# Sequence changes in a nanobody designed against a Lactobacillales transcriptional regulator

The target is a transcriptional regulator from Lactobacillales, possibly a single domain of it: MRFKILDTTTTNNFNDPDIQNKLKQLWVQNNKILTQLAEKKRVIACVYYNYISNYKGNYSVALCREDDMDFDFDTMQYNWRIYKVDTADPIGVINTWKKVWDDEEHGIIKRIYGFDYEQYNLNGNDVTIHIAIQ

The starting nanobody, numbered sequentially along its chain, is: QVQLVESGGGLVQPGGSLRLSCAASRSDVGFFSMGWYRQAPGKERESVASHSLFFLTFYADSVKGRFTISRDNAKNTVYLQMNSLKPEDTAVYYCTTSLYGALFASWGQGTQVTVSS

Predicted complex (target, then binder):
């Protein structure tokens, strides 16, 4: 699967006091195109990339559309551990990332820190988190 | 900061209905996901229903077909219509939201729902 950046920002989960505003602006400023993609049941991805270190460090995050011809990310680059998000859980994405971090801390997965992504498959009502692994 | 206020809980007979509301404080945009958890006495908190950013609705299997989640973005409010209530639905119901970012959620104070004859 191949993803084209619509918009991107750089932040840190633990040490950027502006993170909530940056992430809000990322989603809000692109609401129109995201709504159009959702109406057409196109895949939307939220891609995490440019990791400076591990999940505690700085990273970039991009909202992406699927595009096989014009793309910034190609999922063929890595092997993936796939985490299914509980969509009935209103904080399911948050809880799934916490599981990813817990699995990493316990040595259950070994992350590459290339890029990772949340995939919103609106045709199947399916949300998955894809973690690049060694 | 987002504050969430639940209302609409109460005592109801089996087979009855209640409508829960959750009003969010001012937010400049819609939330990423809004929905409901519940916690019965002596049990772990469990997810009940979710309304995602893309107008998708999701339900726990135990409430499918009986509960309906809806959202009014103009009022920053999410609703849970609970029909055909059963004693096992007795719980404190919590509104929760996923904000933008992997760490950001807000929780309401909870509203009691009691289903008994």

All structures here are computed, and the effects on binding are estimates drawn from them that no experiment has tested.

1. The first variant combines F32I in CDR1 with S98I and Y100L in CDR3, and it is predicted to bind far more weakly than the starting design, which remains the template. No reliable complex emerges, so only the old contacts can be read. Binder S98 lies against target I91 and I94, binder Y100 rests on target W27, and binder F32 has no stable partner. A branched isoleucine may crowd the serine's site, and leucine lacks a flat ring to lay against tryptophan, but the three effects cannot be separated.

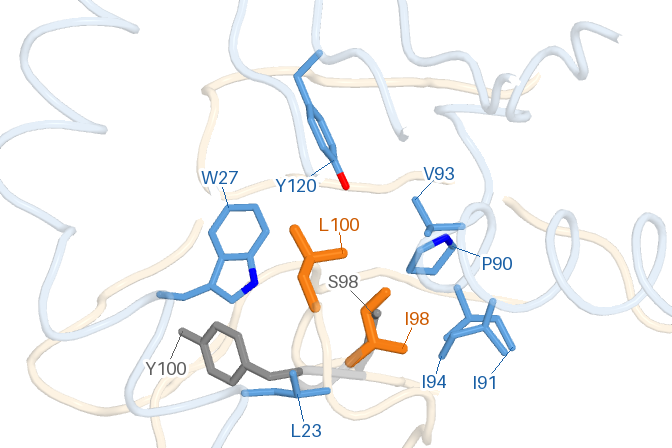
Y100L and S98I laid onto the template's pose near target W27, I91 and I94, with old side chains in gray, new ones in orange and target residues in blue. These views use one predicted model apiece and draw its polar contacts as dashes; only those that persist from model to model count as bonds in the text.

2. With G101S and A102N, both in CDR3, predicted affinity is essentially unchanged. The original glycine and alanine only graze target L23 and I94, respectively. The new serine hydrogen-bonds to target E118 and, through backbone, to target Y48, while the asparagine settles against target L23 and binder F55 reaches target T35. Polar groups must shed water to form such bonds, which may explain why they bring no net gain. The template is kept.

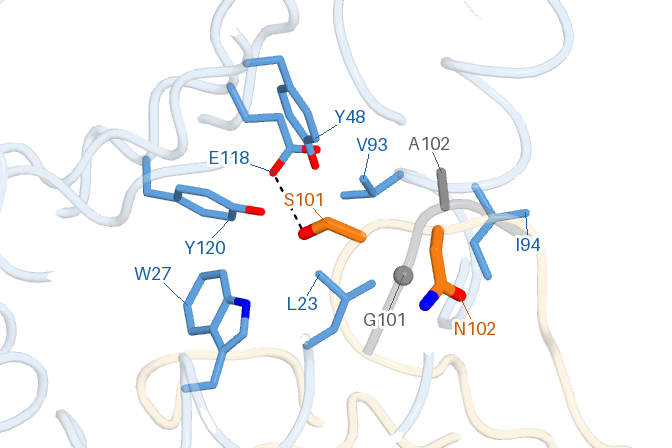
G101S and A102N beside target L23, Y48, I94 and E118.

3. S50D and F58Y in CDR2, together with Y100N in CDR3, make predicted affinity fall steeply, and the variant is dropped. The model cannot place it with confidence. In the template, binder S50 sits against target A88 and P90, and binder F58 covers target T87, A88 and N125. Aspartate would bring a negative charge to a loop that already carries target D86 and D89, and asparagine offers target W27 much less surface than tyrosine does. Either could contribute, as could the added hydroxyl at binder position 58.

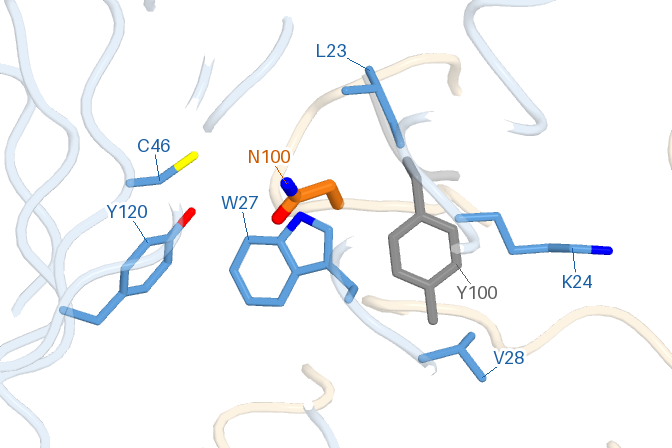
Y100N laid onto the template's pose near target L23, K24 and W27.

4. A variant carrying S50I in CDR2 and S98V and A105F in CDR3 scores far below the template. It has no dependable binding arrangement and is set aside. All three original side chains are small and face the same stretch of the target: S50 meets target A88 and P90, S98 meets target I91 and I94, and A105 meets target I91. Greater hydrophobicity might seem to suit these partners, but a close fit may leave no room for branching or for a ring.

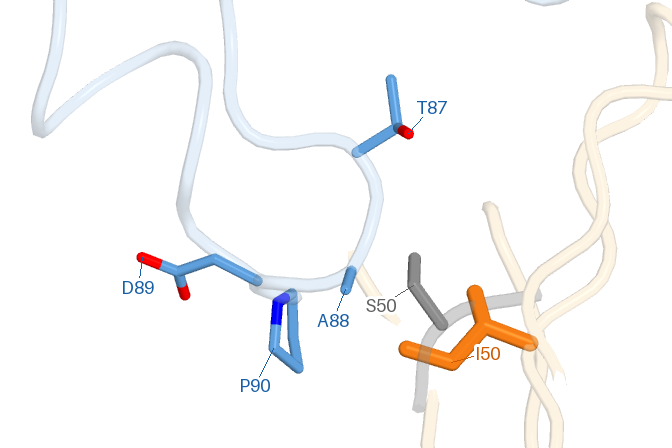
S50I next to target T87, A88, D89 and P90.

5. Introducing F32Y in CDR1, F54L in CDR2 and T97K in CDR3 gives a nanobody that is predicted to bind more weakly, so the template stands. Binder F54 spans a largely hydrophobic patch of target A38, I44, Y120 and L122, of which leucine reaches only Y120 and L122. The new tyrosine just brushes target K24, and the lysine gives up threonine's marginal contact with target I91. Binder S50 and A105 also slip off target A88 and I91, respectively. Poorer coverage of the hydrophobic patch is a plausible cause, although F54L is not tested alone.

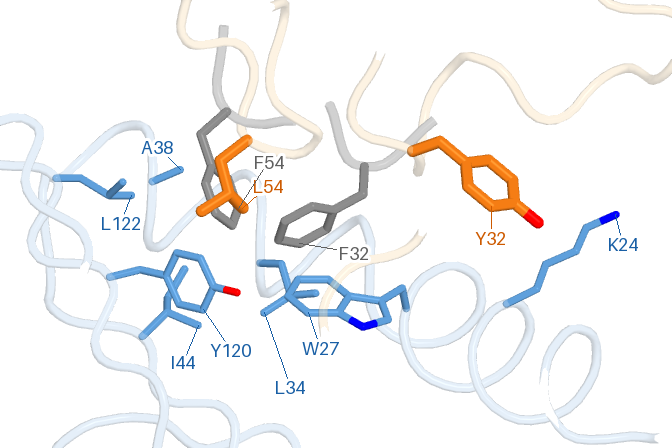
F54L and F32Y with target K24, A38, I44, Y120 and L122.

6. Predicted affinity rises when V29D and F32R in CDR1 are combined with A102N in CDR3, and this variant becomes the template. The aspartate lies against target V28, where valine had no lasting contact, while the arginine, like the phenylalanine before it, has no regular partner. The asparagine skims target Y48, V93, I94 and E118. Elsewhere, binder F31 gains target L34 and binder L53 gains target Y120, so the benefit may come from better seating of neighboring hydrophobic residues. A102N brought no gain alongside G101S, which hints at a role for the CDR1 changes without establishing one.

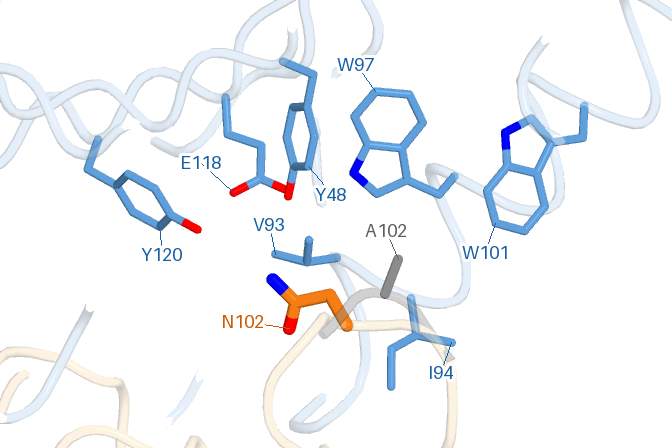
A102N among target Y48, V93, I94 and E118.

7. The single change F58G in CDR2 is predicted to tighten binding and is carried forward. Removing the ring gives up its packing on target T87, A88 and N125, leaving glycine only faintly in touch with the first two. In exchange, binder L56 comes to rest on target L122 and N125, although binder A105 loses target I91. The gain belongs to this change alone, and the likely reading is that the ring obstructed a better fit of CDR2, or that glycine lets the backbone adjust.

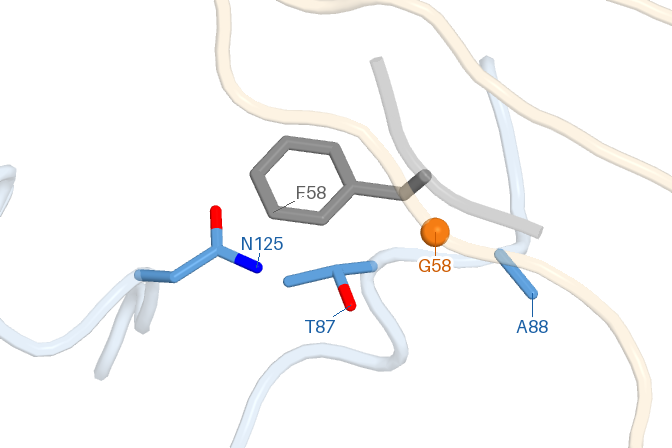
F58G facing target T87, A88 and N125.

8. F31M in CDR1, L56N in CDR2 and Y100K in CDR3 together score below the template and are not retained. Binder F31 covers target W27, N31 and L34, whereas methionine holds none of them steadily. Asparagine at position 56 keeps target N125 but loses the hydrophobic target L122. Lysine at position 100 still lies on target W27 and adds target Y120, as its long aliphatic stem allows, and binder A105 regains target I91. The nonpolar packing lost at binder positions 31 and 56 may outweigh these additions.

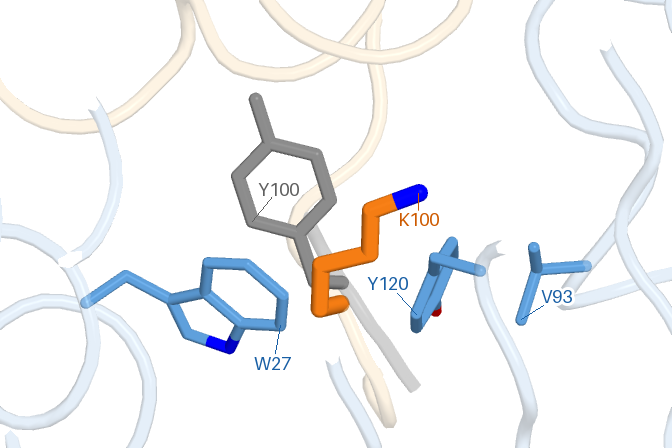
Y100K near target W27, V93 and Y120.

9. On its own, G30D in CDR1 leaves predicted affinity about where it was. Glycine has no consistent contact, and aspartate only approaches target K24 and V28, without forming a salt bridge. CDR3 meanwhile trades contacts: binder Y100 gains target Q20, and binder N102 gains target V93 and a hydrogen bond to target Y120, while binder S98 and L103 lose target I94 and W101, respectively. These shifts appear to cancel, and the template is unchanged.

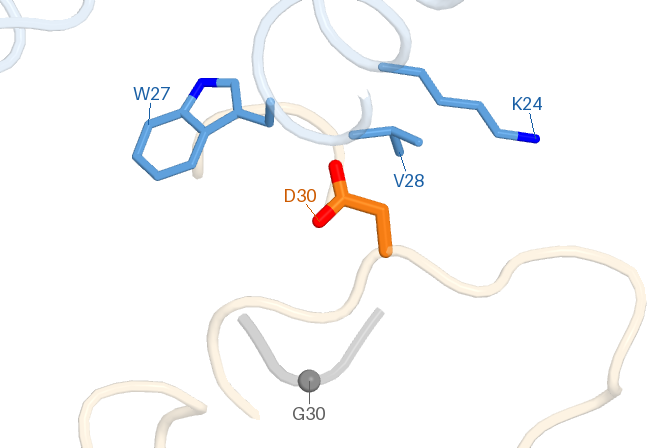
G30D near target K24, W27 and V28, with the old binder laid onto the new pose.

10. The CDR3 pair S98E and L103I scores level with the template and is not adopted. Serine hydrogen-bonds to the backbone of target P90 and packs on target I91 and I94. Glutamate keeps that packing, adds target V93 and bonds instead to the backbone of target G92, V93 and I94, where amide groups at the start of a helix suit a carboxylate. Isoleucine retains leucine's contacts with target N13 and W101 and adds target F14. In CDR1, binder R32 gains target V93 and binder R26 leaves the like-charged target K24, but binder F31 loses target W27 and N31. Position 98 can evidently hold a longer side chain, so size alone does not explain the earlier results there.

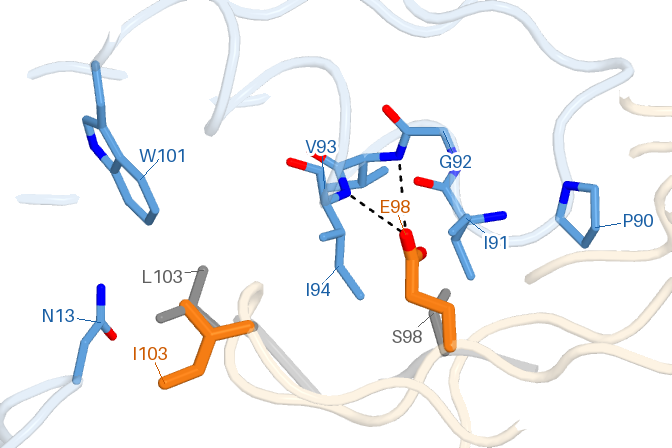
S98E and L103I with target N13, P90, I91, G92, V93, I94 and W101.

11. Combining G35S in CDR1 with Y100W and L103R in CDR3 produces a large fall in predicted affinity, and the template is kept. No trustworthy complex is obtained. Binder G35 lies just within reach of target P90, where even serine might intrude. Tryptophan enlarges the ring that must fit against target W27, and arginine puts a charge where leucine meets target N13 and W101. Which of these matters most is unresolved.

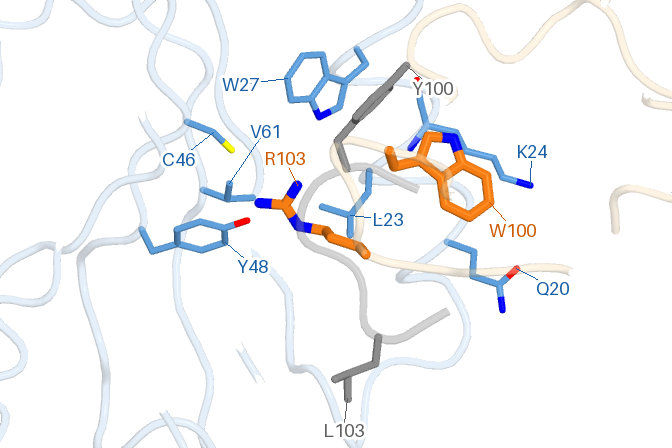
L103R and Y100W laid onto the template's pose near target Q20, L23, K24 and W27.

12. With F31Q in CDR1 and G58I in CDR2, the nanobody is predicted to bind much more weakly, and both changes are discarded. Glutamine keeps target W27 and N31, hydrogen-bonds to the latter and adds target V28, but it loses target L34. Isoleucine restores packing on target T87 and A88, while binder L56 loses target N125, partly undoing the effect of F58G. Binder Y100 and A105 gain target Y120 and I91, respectively. Bulk at position 58 again seems unhelpful, though the contacts do not account for so large a decline.

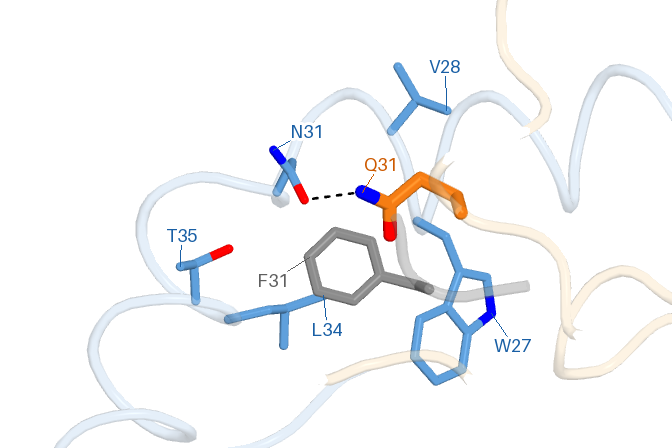
F31Q beside target W27, V28, N31 and L34.

13. G35Y in CDR1 and S50F in CDR2 place the variant far below the template in predicted affinity. Its position on the target is too uncertain to interpret, and it goes no further. Both original residues face target P90, and binder S50 also meets target A88, so two aromatic rings probably fill space that the target's loop needs. Aspartate, isoleucine and phenylalanine at binder position 50 have each now appeared in a variant without a reliable complex, always alongside other changes.

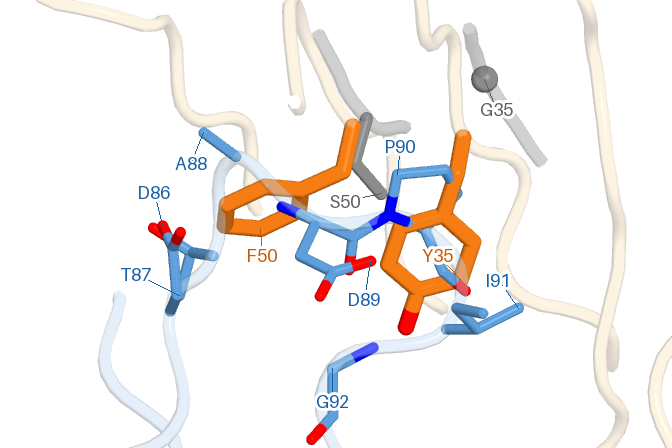
S50F and G35Y laid onto the template's pose along the target loop from D86 to G92.

14. Pairing G30D in CDR1 with S52I in CDR2 raises predicted affinity, and the variant becomes the new template. Neither original residue has a steady contact, but the nanobody now shifts on the target, and the aspartate forms a salt bridge with target K24. The isoleucine only skirts target T87, D89 and P90. Binder R32 packs on target V93 and hydrogen-bonds to target Y120, and framework S47 bonds to target D86. Binder R26 moves away from target K24, and binder F31 releases target W27 and N31. Since G30D alone was neutral, S52I appears necessary for the gain, perhaps by favoring the new orientation.

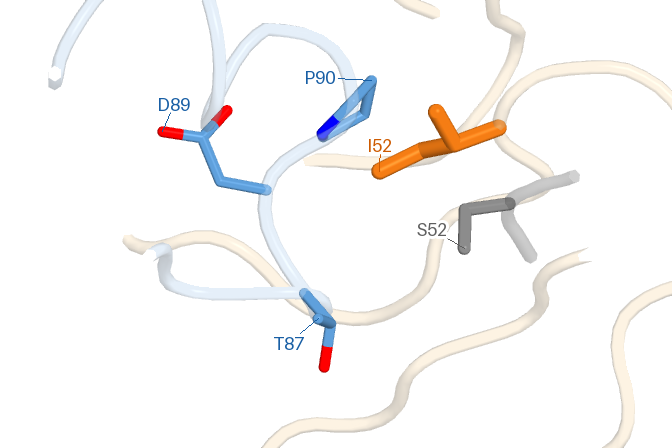
S52I next to target T87, D89 and P90.

15. Reverting D30G in CDR1 while introducing L99G in CDR3 makes little difference to predicted affinity, so the template stays. The salt bridge to target K24 gives way to a backbone hydrogen bond with target Q20, and glycine at position 99 loses most of leucine's contact with that same glutamine. Binder D28 and T57 gain backbone hydrogen bonds to target K24 and N125, respectively, and binder Y37 gains target I91. Hydrogen bonds from binder R32, S33 and S50 are lost. The salt bridge and the leucine both seem replaceable when other contacts compensate.

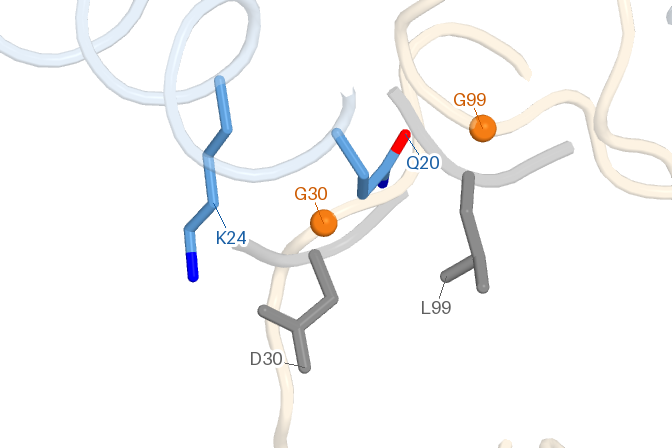
D30G and L99G near target Q20 and K24.

16. The variant with I52V in CDR2 and S98L and Y100D in CDR3 is predicted to bind far more weakly and is not kept. Binder Y100 lies across target L23, K24 and W27, whereas the short, charged aspartate scarcely reaches L23. Leucine packs more fully than serine on target I91 and I94, and valine meets target Y120 instead of the loop around target P90. Binder D30 loses its salt bridge, R32 leaves target V93, S47 loses its bond to target D86, and R26 returns toward target K24. Although binder L56 gains target L122 and D126, losing the tyrosine and much of the previous arrangement probably dominates.

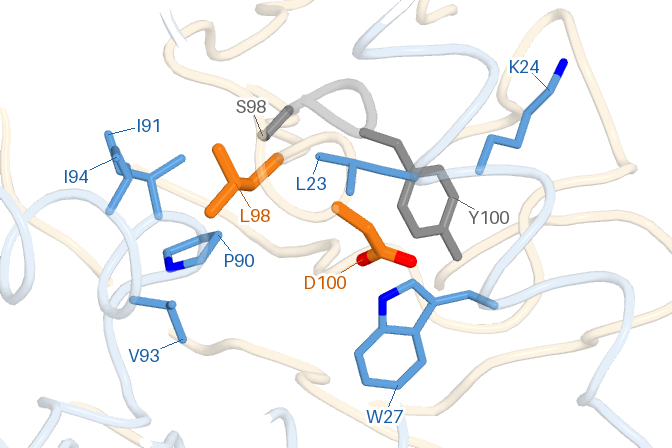
Y100D and S98L with target L23, K24, W27, I91 and I94.

The best design overall is variant 14, which carries V29D, G30D, F32R, S52I, F58G and A102N. Its interface is modeled with confidence, and it is predicted to bind far more tightly than the starting nanobody.

Its sequence is: QVQLVESGGGLVQPGGSLRLSCAASRSDDDFRSMGWYRQAPGKERESVASHILFFLTGYADSVKGRFTISRDNAKNTVYLQMNSLKPEDTAVYYCTTSLYGNLFASWGQGTQVTVSS

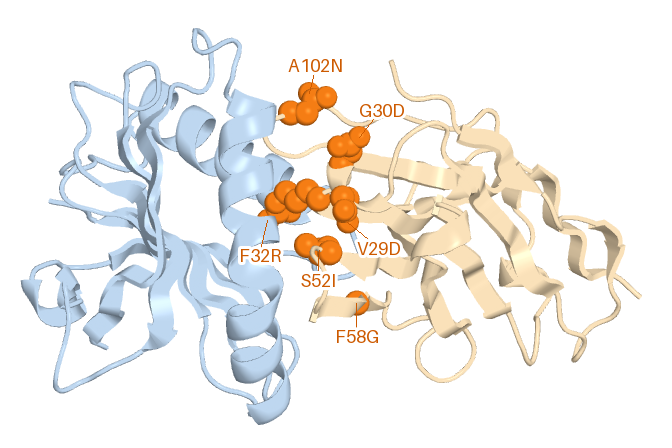
The final complex, with the target in pale blue, the binder in pale orange and side chains that differ from the start as orange spheres.

The predictions favor a binder that leaves room for the target loop from D86 to I91. Small residues at binder positions 33, 35, 47, 49, 50, 96 and 105 accommodate it, with hydrogen bonds from S33, Y37, S47, S50 and the backbone of A49. Glycine is preferred to phenylalanine at position 58, and isoleucine at 52 appears to help the fit. Position 98 accepts serine or glutamate, both able to bond to the target's backbone.

The target's hydrophobic surfaces favor aromatic and aliphatic partners. Binder Y100 covers target L23, K24 and W27, while L53, F54 and F55 share target W27, L34, A38, I44, Y120 and L122. Leucine or isoleucine at binder position 103 suits target F14 and W101. Polar residues fit at binder positions 29, 30, 32 and 102, although the salt bridge from D30 to target K24 appears optional.

The predictions argue against enlarging binder positions 35, 50 or 58, placing hydrophobic branched side chains at 98, or replacing Y100, and less strongly against replacing F31 or F54. Most of these cautions rest on combined changes, so the share of each position remains uncertain.